Researcher: The site on this glutaredoxin from Candidatus Nanohaloarchaea mixes charged side chains, hydrophobic patches and exposed backbone. How can an antibody Fv satisfy all three?

The target sequence: MTEAEILTTPTCPHCTKLKEWMDQNGYDYTEVDPEEDTERAVELMRKSGERGVPQTFVGDEFVLGFRPDMVQELMEQSATADVKHR

The starting Fv: VH: QVQLVESGGGLVQPGRSLRLSCAASGFTLSEYGMHWVRQVPGKGLEWVSGILRSDRQTVYADFVKGRFTIARDNAKNSLFLQMNSLRAEDTALYYCAKLGIIDPDDDYHRPVWGQGTTVTVSS VL: AIQMTQSPSSLSASVGDRVTITCRTSQTVLRLLNWYQQKPGKAPKLLIYDASNLQSGVPSRFSGSGYGTDFTLTISSLQPEDFATYFCQQEYNEYRAFGQGTKVEIK

Predicted starting complex, target first:
Amino acid sequence: MTEAEILTTPTCPHCTKLKEWMDQNGYDYTEVDPEEDTERAVELMRKSGERGVPQTFVGDEFVLGFRPDMVQELMEQSATADVKHR
Amino acid sequence: QVQLVESGGGLVQPGRSLRLSCAASGFTLSEYGMHWVRQVPGKGLEWVSGILRSDRQTVYADFVKGRFTIARDNAKNSLFLQMNSLRAEDTALYYCAKLGIIDPDDDYHRPVWGQGTTVTVSS
Amino acid sequence: AIQMTQSPSSLSASVGDRVTITCRTSQTVLRLLNWYQQKPGKAPKLLIYDASNLQSGVPSRFSGSGYGTDFTLTISSLQPEDFATYFCQQEYNEYRAFGQGTKVEIK
Repeated sequence: MTEAEILTTPTCPHCTKLKEWMDQNGYDYTEVDPEEDTERAVELMRKSGERGVPQTFVGDEFVLGFRPDMVQELMEQSATADVKHR
Repeated sequence: QVQLVESGGGLVQPGRSLRLSCAASGFTLSEYGMHWVRQVPGKGLEWVSGILRSDRQTVYADFVKGRFTIARDNAKNSLFLQMNSLRAEDTALYYCAKLGIIDPDDDYHRPVWGQGTTVTVSS
Repeated sequence: AIQMTQSPSSLSASVGDRVTITCRTSQTVLRLLNWYQQKPGKAPKLLIYDASNLQSGVPSRFSGSGYGTDFTLTISSLQPEDFATYFCQQEYNEYRAFGQGTKVEIK
């Protein structure tokens, strides 16, 4: 099952919208808050070159902002790859 | 050493198109988010569009959405702005910029701005 | 889109004065708020990043503070070379909105 990492903060309205949208669509994710796990947050920001929130990471790809169409494409492409690795 | 040089500005009639170019030297443009920012002389800075690092994610200000397209050509180390359906209010000096925030381990993390290229949209 | 409002739009001050410029955002940008200085005919220059960090080569008379929606740029003792327009700019999301600017004039 494909799981994303989402760079988020508790006070971020677009982070809330993203999580609600992902929950509604059954997409699995873990949250990374820069103030709770600074080391992992920095690693993710170095991968994207961006410091804003939310950011969604799936494999080697990322999406900055609340962009459900792009996140959906990454989640579904990654899910297809995982099935083929049986 | 690190430089951005814009070109392609000019005088055009409303409803017409222009293509702006921005050549980067001293750094690899595809490793950074790149942006267009415009300014009417004597007025404020107005962010127009951005293209993010390597994933081709593009973002537009509402006032240009559907009319402008940002793109880059990594082989030419260049950024472009295709401006269609131009309006008088698009008249401005257009800057190409690397606005990315500093990576403390990277000597090239300072913002870089070009000199700008002027677009005048008038009958 | 995040609205960025600076106050004042312009001000006149004397050399040696303490100058304070504010930037308010329509929603939180955490500390991801930058300040730029622009002199006539020049490209903008970064002064402060992440609300309070002084960019290398910028005089220590410049300082920034704030978190969330309310931010301040302070010049502790205005110098003749500080005659310029100042902009806040948010980096919280994929849109890189700028404030409308504050013009600082020397009396």

Modeller: All structures and outcomes here are predictions from a model, and real binding may differ. Numbering is sequential along each chain, and residues not marked heavy or light are the target's. Each variant is compared with the template, the best design so far.

Researcher: What about heavy leucine 52 to lysine in CDR-H2, with light glutamate 94 to tyrosine in CDR-L3? Both original residues touch Leu64, and the leucine also meets Glu50 and Phe62.

Modeller: The pair is expected to hurt. No reliable pose emerges, so contacts cannot show which change is responsible.

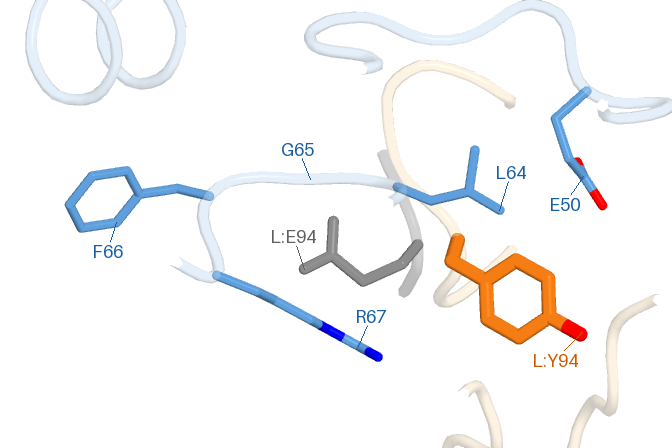
Light glutamate 94 to tyrosine near Glu50 and Leu64, with the old side chain gray, the new orange and target residues blue. In every panel, a dashed line is a polar contact in that particular model; some don't hold up in repeat predictions, and the text doesn't count them.

Researcher: And heavy arginine 53 to lysine, isoleucine 101 to leucine and histidine 109 to glutamate? The arginine touches Ser48 and hydrogen-bonds to Arg46's backbone, the isoleucine lies against Arg51, and the histidine has no stable contact.

Modeller: Computed binding goes up, making this the template. Heavy Lys53 adds a bond to Lys47's backbone, heavy Leu101 only grazes Arg51, and heavy Glu109 stays clear. Lysine may suit the helix end's carbonyls, but its contribution isn't isolated.

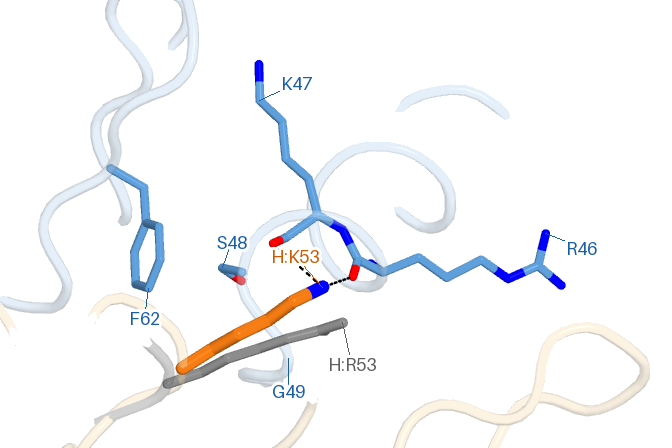
Heavy arginine 53 to lysine beside Arg46, Lys47 and Ser48.

Researcher: Heavy Ile102, in CDR-H3, rests on Met45, Arg46 and Arg51. What does isoleucine 102 to leucine do?

Modeller: Computed binding holds level, so the template stands. Leucine keeps Met45 and Arg51, apparently an adequate substitute.

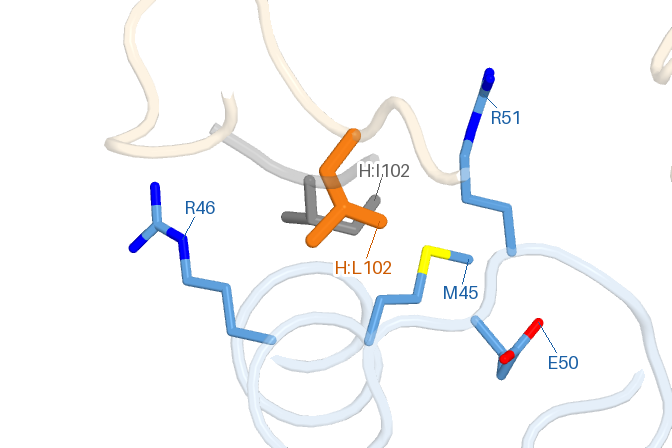
Heavy isoleucine 102 to leucine near Met45, Arg46 and Arg51.

Researcher: And heavy isoleucine 102 to proline, against those same three residues?

Modeller: That is expected to hurt and is dropped. Proline reaches only Met45 and Arg46, and its ring may constrain the loop's backbone awkwardly.

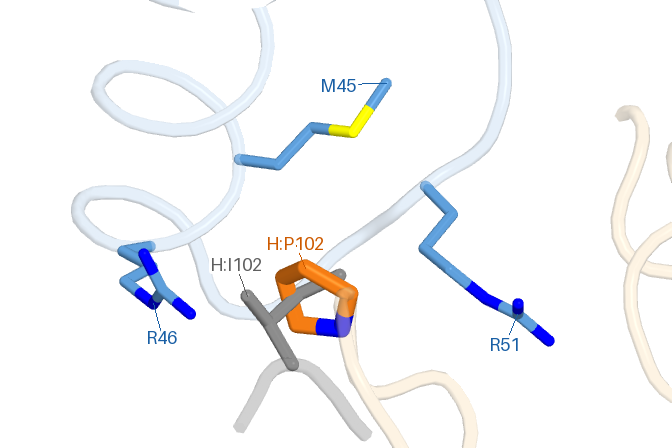
Heavy isoleucine 102 to proline near Met45, Arg46 and Arg51.

Researcher: What about heavy serine 54 to asparagine? The serine touches Phe62.

Modeller: It is expected to help and joins the template. Asparagine keeps that contact and hydrogen-bonds to Phe62's backbone, probably because its longer side chain reaches the strand's edge.

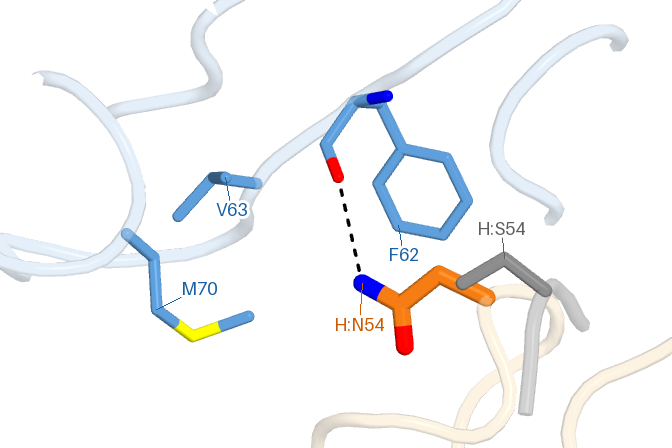
Heavy serine 54 to asparagine near Phe62 and Val63.

Researcher: Light Glu91 lies against Arg51. How does glutamate 91 to aspartate fare?

Modeller: Computed binding barely moves, and glutamate stays. The shorter acid only brushes Arg51 and Gly52, though keeping the charge may suffice.

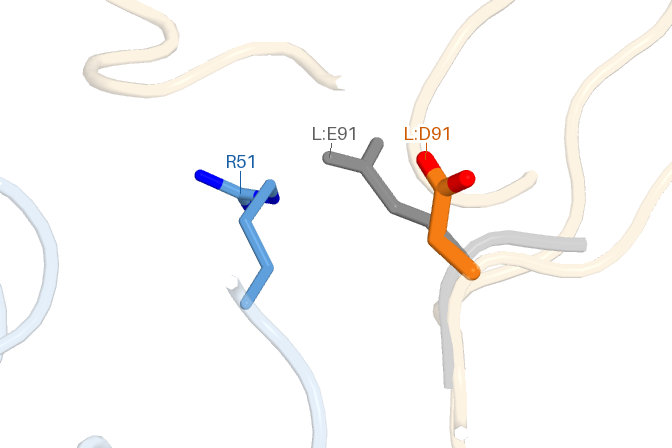
Light glutamate 91 to aspartate beside Arg51.

Researcher: Take heavy aspartate 103 to tryptophan with light tyrosine 92 to threonine. The aspartate grazes Arg46, while the tyrosine touches Val53 and bonds to it backbone to backbone.

Modeller: No real difference is expected, and neither is kept. Tryptophan finds Val42, and threonine preserves the backbone bond, which needs no particular side chain. Heavy-chain contacts with Met45, Phe62 and Val63 are lost, perhaps offsetting any gain.

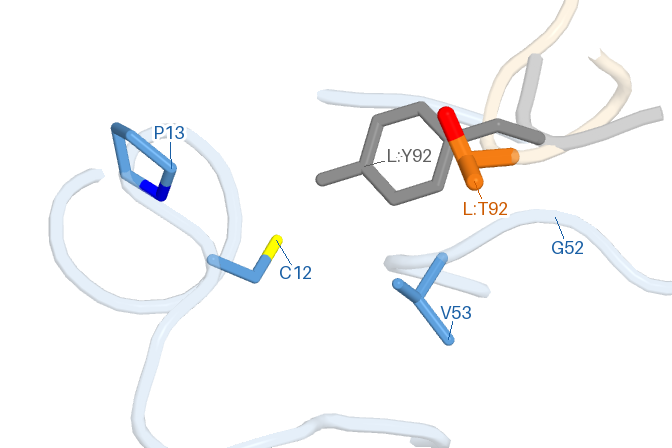
Light tyrosine 92 to threonine near Cys12 and Val53.

Researcher: What of heavy leucine 52 to valine with heavy asparagine 54 to tyrosine? The leucine touches Glu50, Phe62 and Leu64, and the asparagine bonds to Phe62's backbone.

Modeller: Computed binding goes up, and both enter the template. Valine gives up Leu64, and the new tyrosine has no lasting contact. However, heavy Arg56 now meets Phe62 and light Tyr92 hydrogen-bonds to Thr9. The Fv may settle differently, with neither change separately creditable.

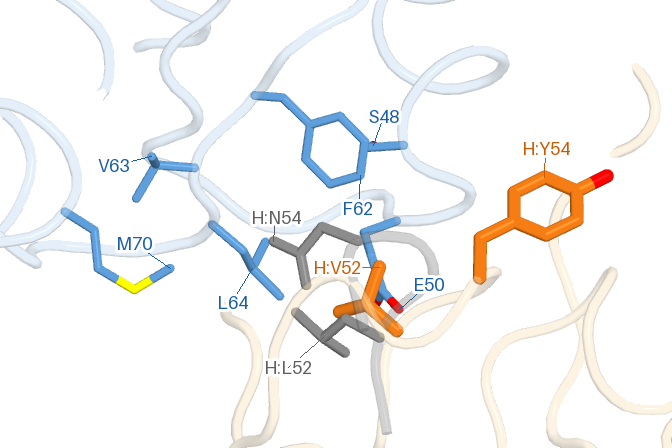
Heavy leucine 52 to valine and asparagine 54 to tyrosine near Glu50, Phe62 and Leu64.

Researcher: Consider heavy tyrosine 108 to phenylalanine, light leucine 30 to methionine and light tyrosine 92 to valine. The first residue grazes Arg51, the second touches Glu35, and the third meets Thr9, Cys12 and Val53.

Modeller: Together they are expected to hurt, so the template stays. Phenylalanine has no steady partner, methionine shifts to Thr9, and valine retains only the backbone bond to Val53. Losing light Tyr92's newly acquired hydrogen bond may contribute.

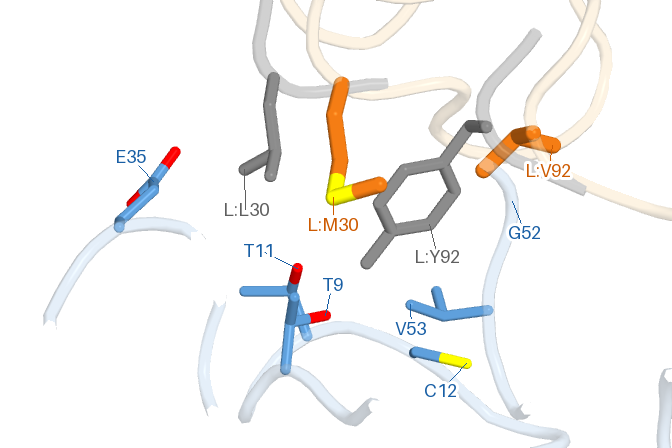
Light tyrosine 92 to valine and leucine 30 to methionine near Thr9, Cys12, Glu35 and Val53.

Researcher: Suppose light tyrosine 92 to valine comes instead with heavy valine 52 to isoleucine, where the valine touches Glu50 and Phe62?

Modeller: Computed binding goes down sharply, and both are discarded. Isoleucine adds Leu64, while light Val92 again keeps just the backbone bond. The repeated tyrosine loss is suspect, but isoleucine could share the blame.

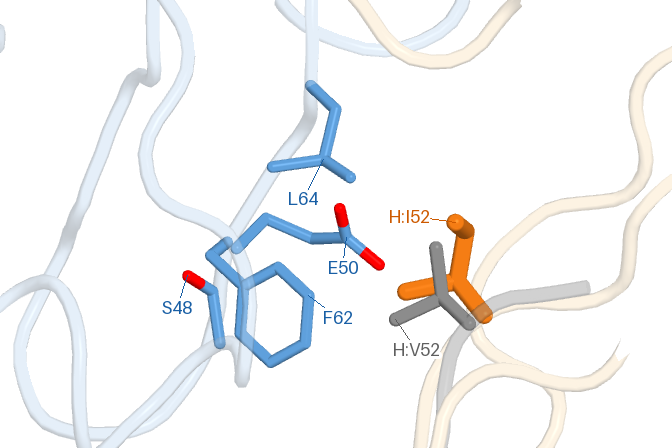
Heavy valine 52 to isoleucine near Glu50, Phe62 and Leu64.

Researcher: Heavy Gln57 hydrogen-bonds to Leu64's backbone and touches Leu64 and Met70. What about glutamine 57 to leucine?

Modeller: Expect it to hurt badly, so glutamine stays. Leucine cannot make that bond and rests on Arg67 instead. Light Tyr92 also loses its bonds to Thr9 and Val53, suggesting that the glutamine helps position the whole Fv.

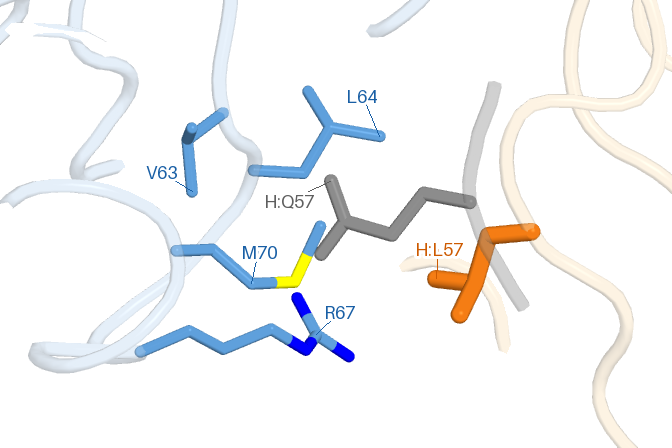
Heavy glutamine 57 to leucine near Leu64, Arg67 and Met70.

Researcher: And that same change with light arginine 31 to histidine and light asparagine 93 to tryptophan? The arginine brushes Glu35, the asparagine Gly52 and Val53.

Modeller: Again computed binding goes far down, with no dependable pose, and nothing is kept. Losing the glutamine could account for the fall, leaving the light changes unjudged.

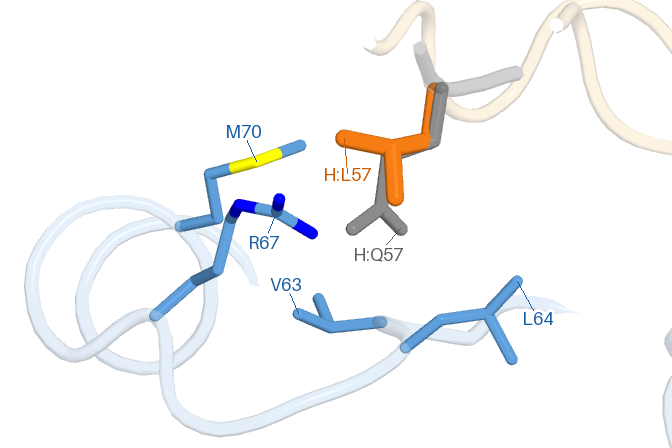
Heavy glutamine 57 to leucine near Val63, Leu64 and Met70.

Researcher: Light Asp50, in CDR-L2, forms a salt bridge with Arg51. What happens with aspartate 50 to lysine?

Modeller: It is expected to hurt greatly and is rejected. Lysine scarcely reaches Arg51, and repulsion presumably replaces attraction.

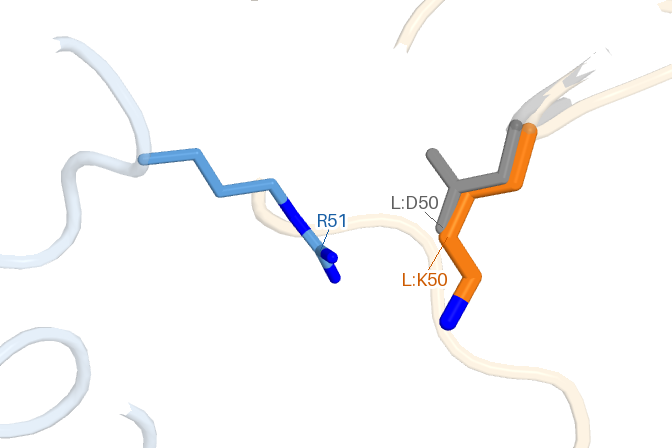
Light aspartate 50 to lysine beside Arg51.

Researcher: How about light leucine 30 to isoleucine, in CDR-L1, where leucine touches Glu35?

Modeller: This is expected to help and becomes the template. Isoleucine touches Glu35 too, so the contacts don't explain the gain.

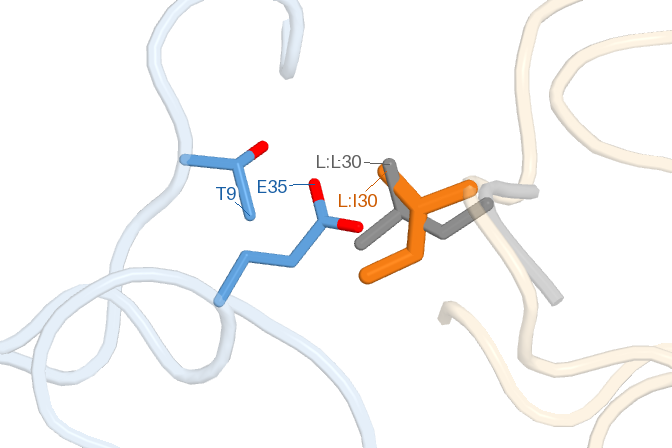
Light leucine 30 to isoleucine near Thr9 and Glu35.

Researcher: Heavy Ile102 now meets Met45, Gly49 and Arg51. How does isoleucine 102 to leucine fare here?

Modeller: Computed binding is essentially unchanged, and isoleucine remains. Leucine keeps all three and adds Arg46, to no evident benefit.

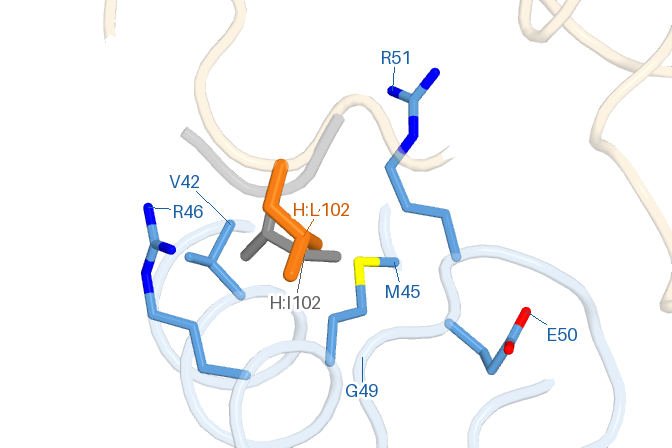
Heavy isoleucine 102 to leucine near Met45, Arg46, Gly49 and Arg51.

Researcher: And heavy valine 52 to tyrosine, where valine sits against Glu50 and Phe62?

Modeller: Down goes computed binding, steeply, so valine stays. Tyrosine trades Phe62 for Leu64, light Ile30 loses Glu35, and light Glu91 comes close to the like-charged Glu50. The bulky ring probably displaces the Fv.

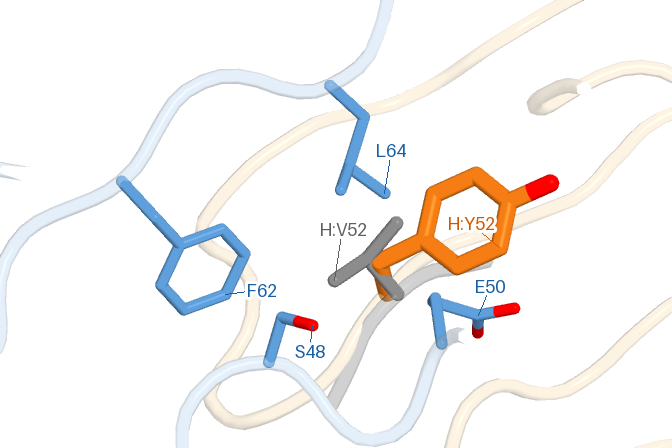
Heavy valine 52 to tyrosine near Glu50, Phe62 and Leu64.

Researcher: What about heavy isoleucine 102 to threonine, again starting from Met45, Gly49 and Arg51?

Modeller: It is expected neither to help nor to hurt, and isn't adopted. Threonine touches only Gly49, suggesting that the other contacts matter little and that proline's problem is its backbone.

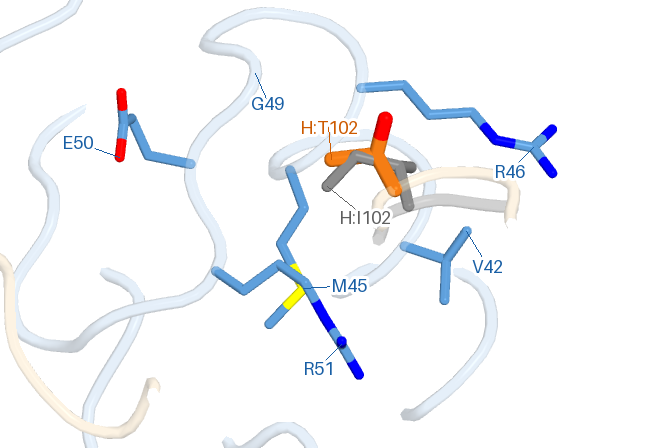
Heavy isoleucine 102 to threonine near Met45, Gly49 and Arg51.

Researcher: Which design comes out best overall?

Modeller: The template carrying heavy Val52, Lys53, Tyr54, Leu101 and Glu109 with light Ile30. Its computed binding is far above the start's, and its interface is confidently predicted.

Its sequence: VH: QVQLVESGGGLVQPGRSLRLSCAASGFTLSEYGMHWVRQVPGKGLEWVSGIVKYDRQTVYADFVKGRFTIARDNAKNSLFLQMNSLRAEDTALYYCAKLGLIDPDDDYERPVWGQGTTVTVSS VL: AIQMTQSPSSLSASVGDRVTITCRTSQTVIRLLNWYQQKPGKAPKLLIYDASNLQSGVPSRFSGSGYGTDFTLTISSLQPEDFATYFCQQEYNEYRAFGQGTKVEIK

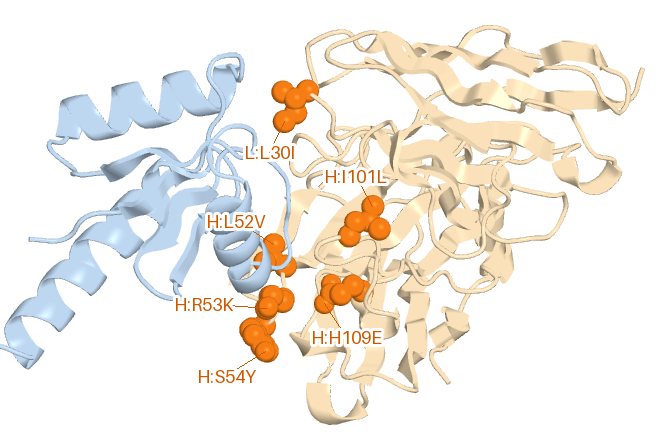
The whole final complex, target pale blue and binder pale orange, with side chains that differ from the start as orange spheres.

Researcher: So what does this target want?

Modeller: The predictions favor complementary charges, most clearly an acid at light 50 facing Arg51. Light Glu91 joins that pairing, while heavy Asp103 meets Arg46, heavy Arg56 meets Glu61, light Arg96 meets Glu50 and light Arg31 meets Glu35, though these aren't individually established as necessary.

They also favor hydrogen bonds to exposed backbone, especially from heavy Gln57 to Leu64, alongside heavy Lys53 to Arg46 and light Tyr92 to Val53. That tyrosine seems worth keeping once it reaches Thr9. A compact hydrophobic residue suits heavy 52, and isoleucine suits light 30, while heavy 102 tolerates leucine or threonine.

They disfavor a positive charge at light 50, leucine at heavy 57, a bulky ring at heavy 52 and proline at heavy 102.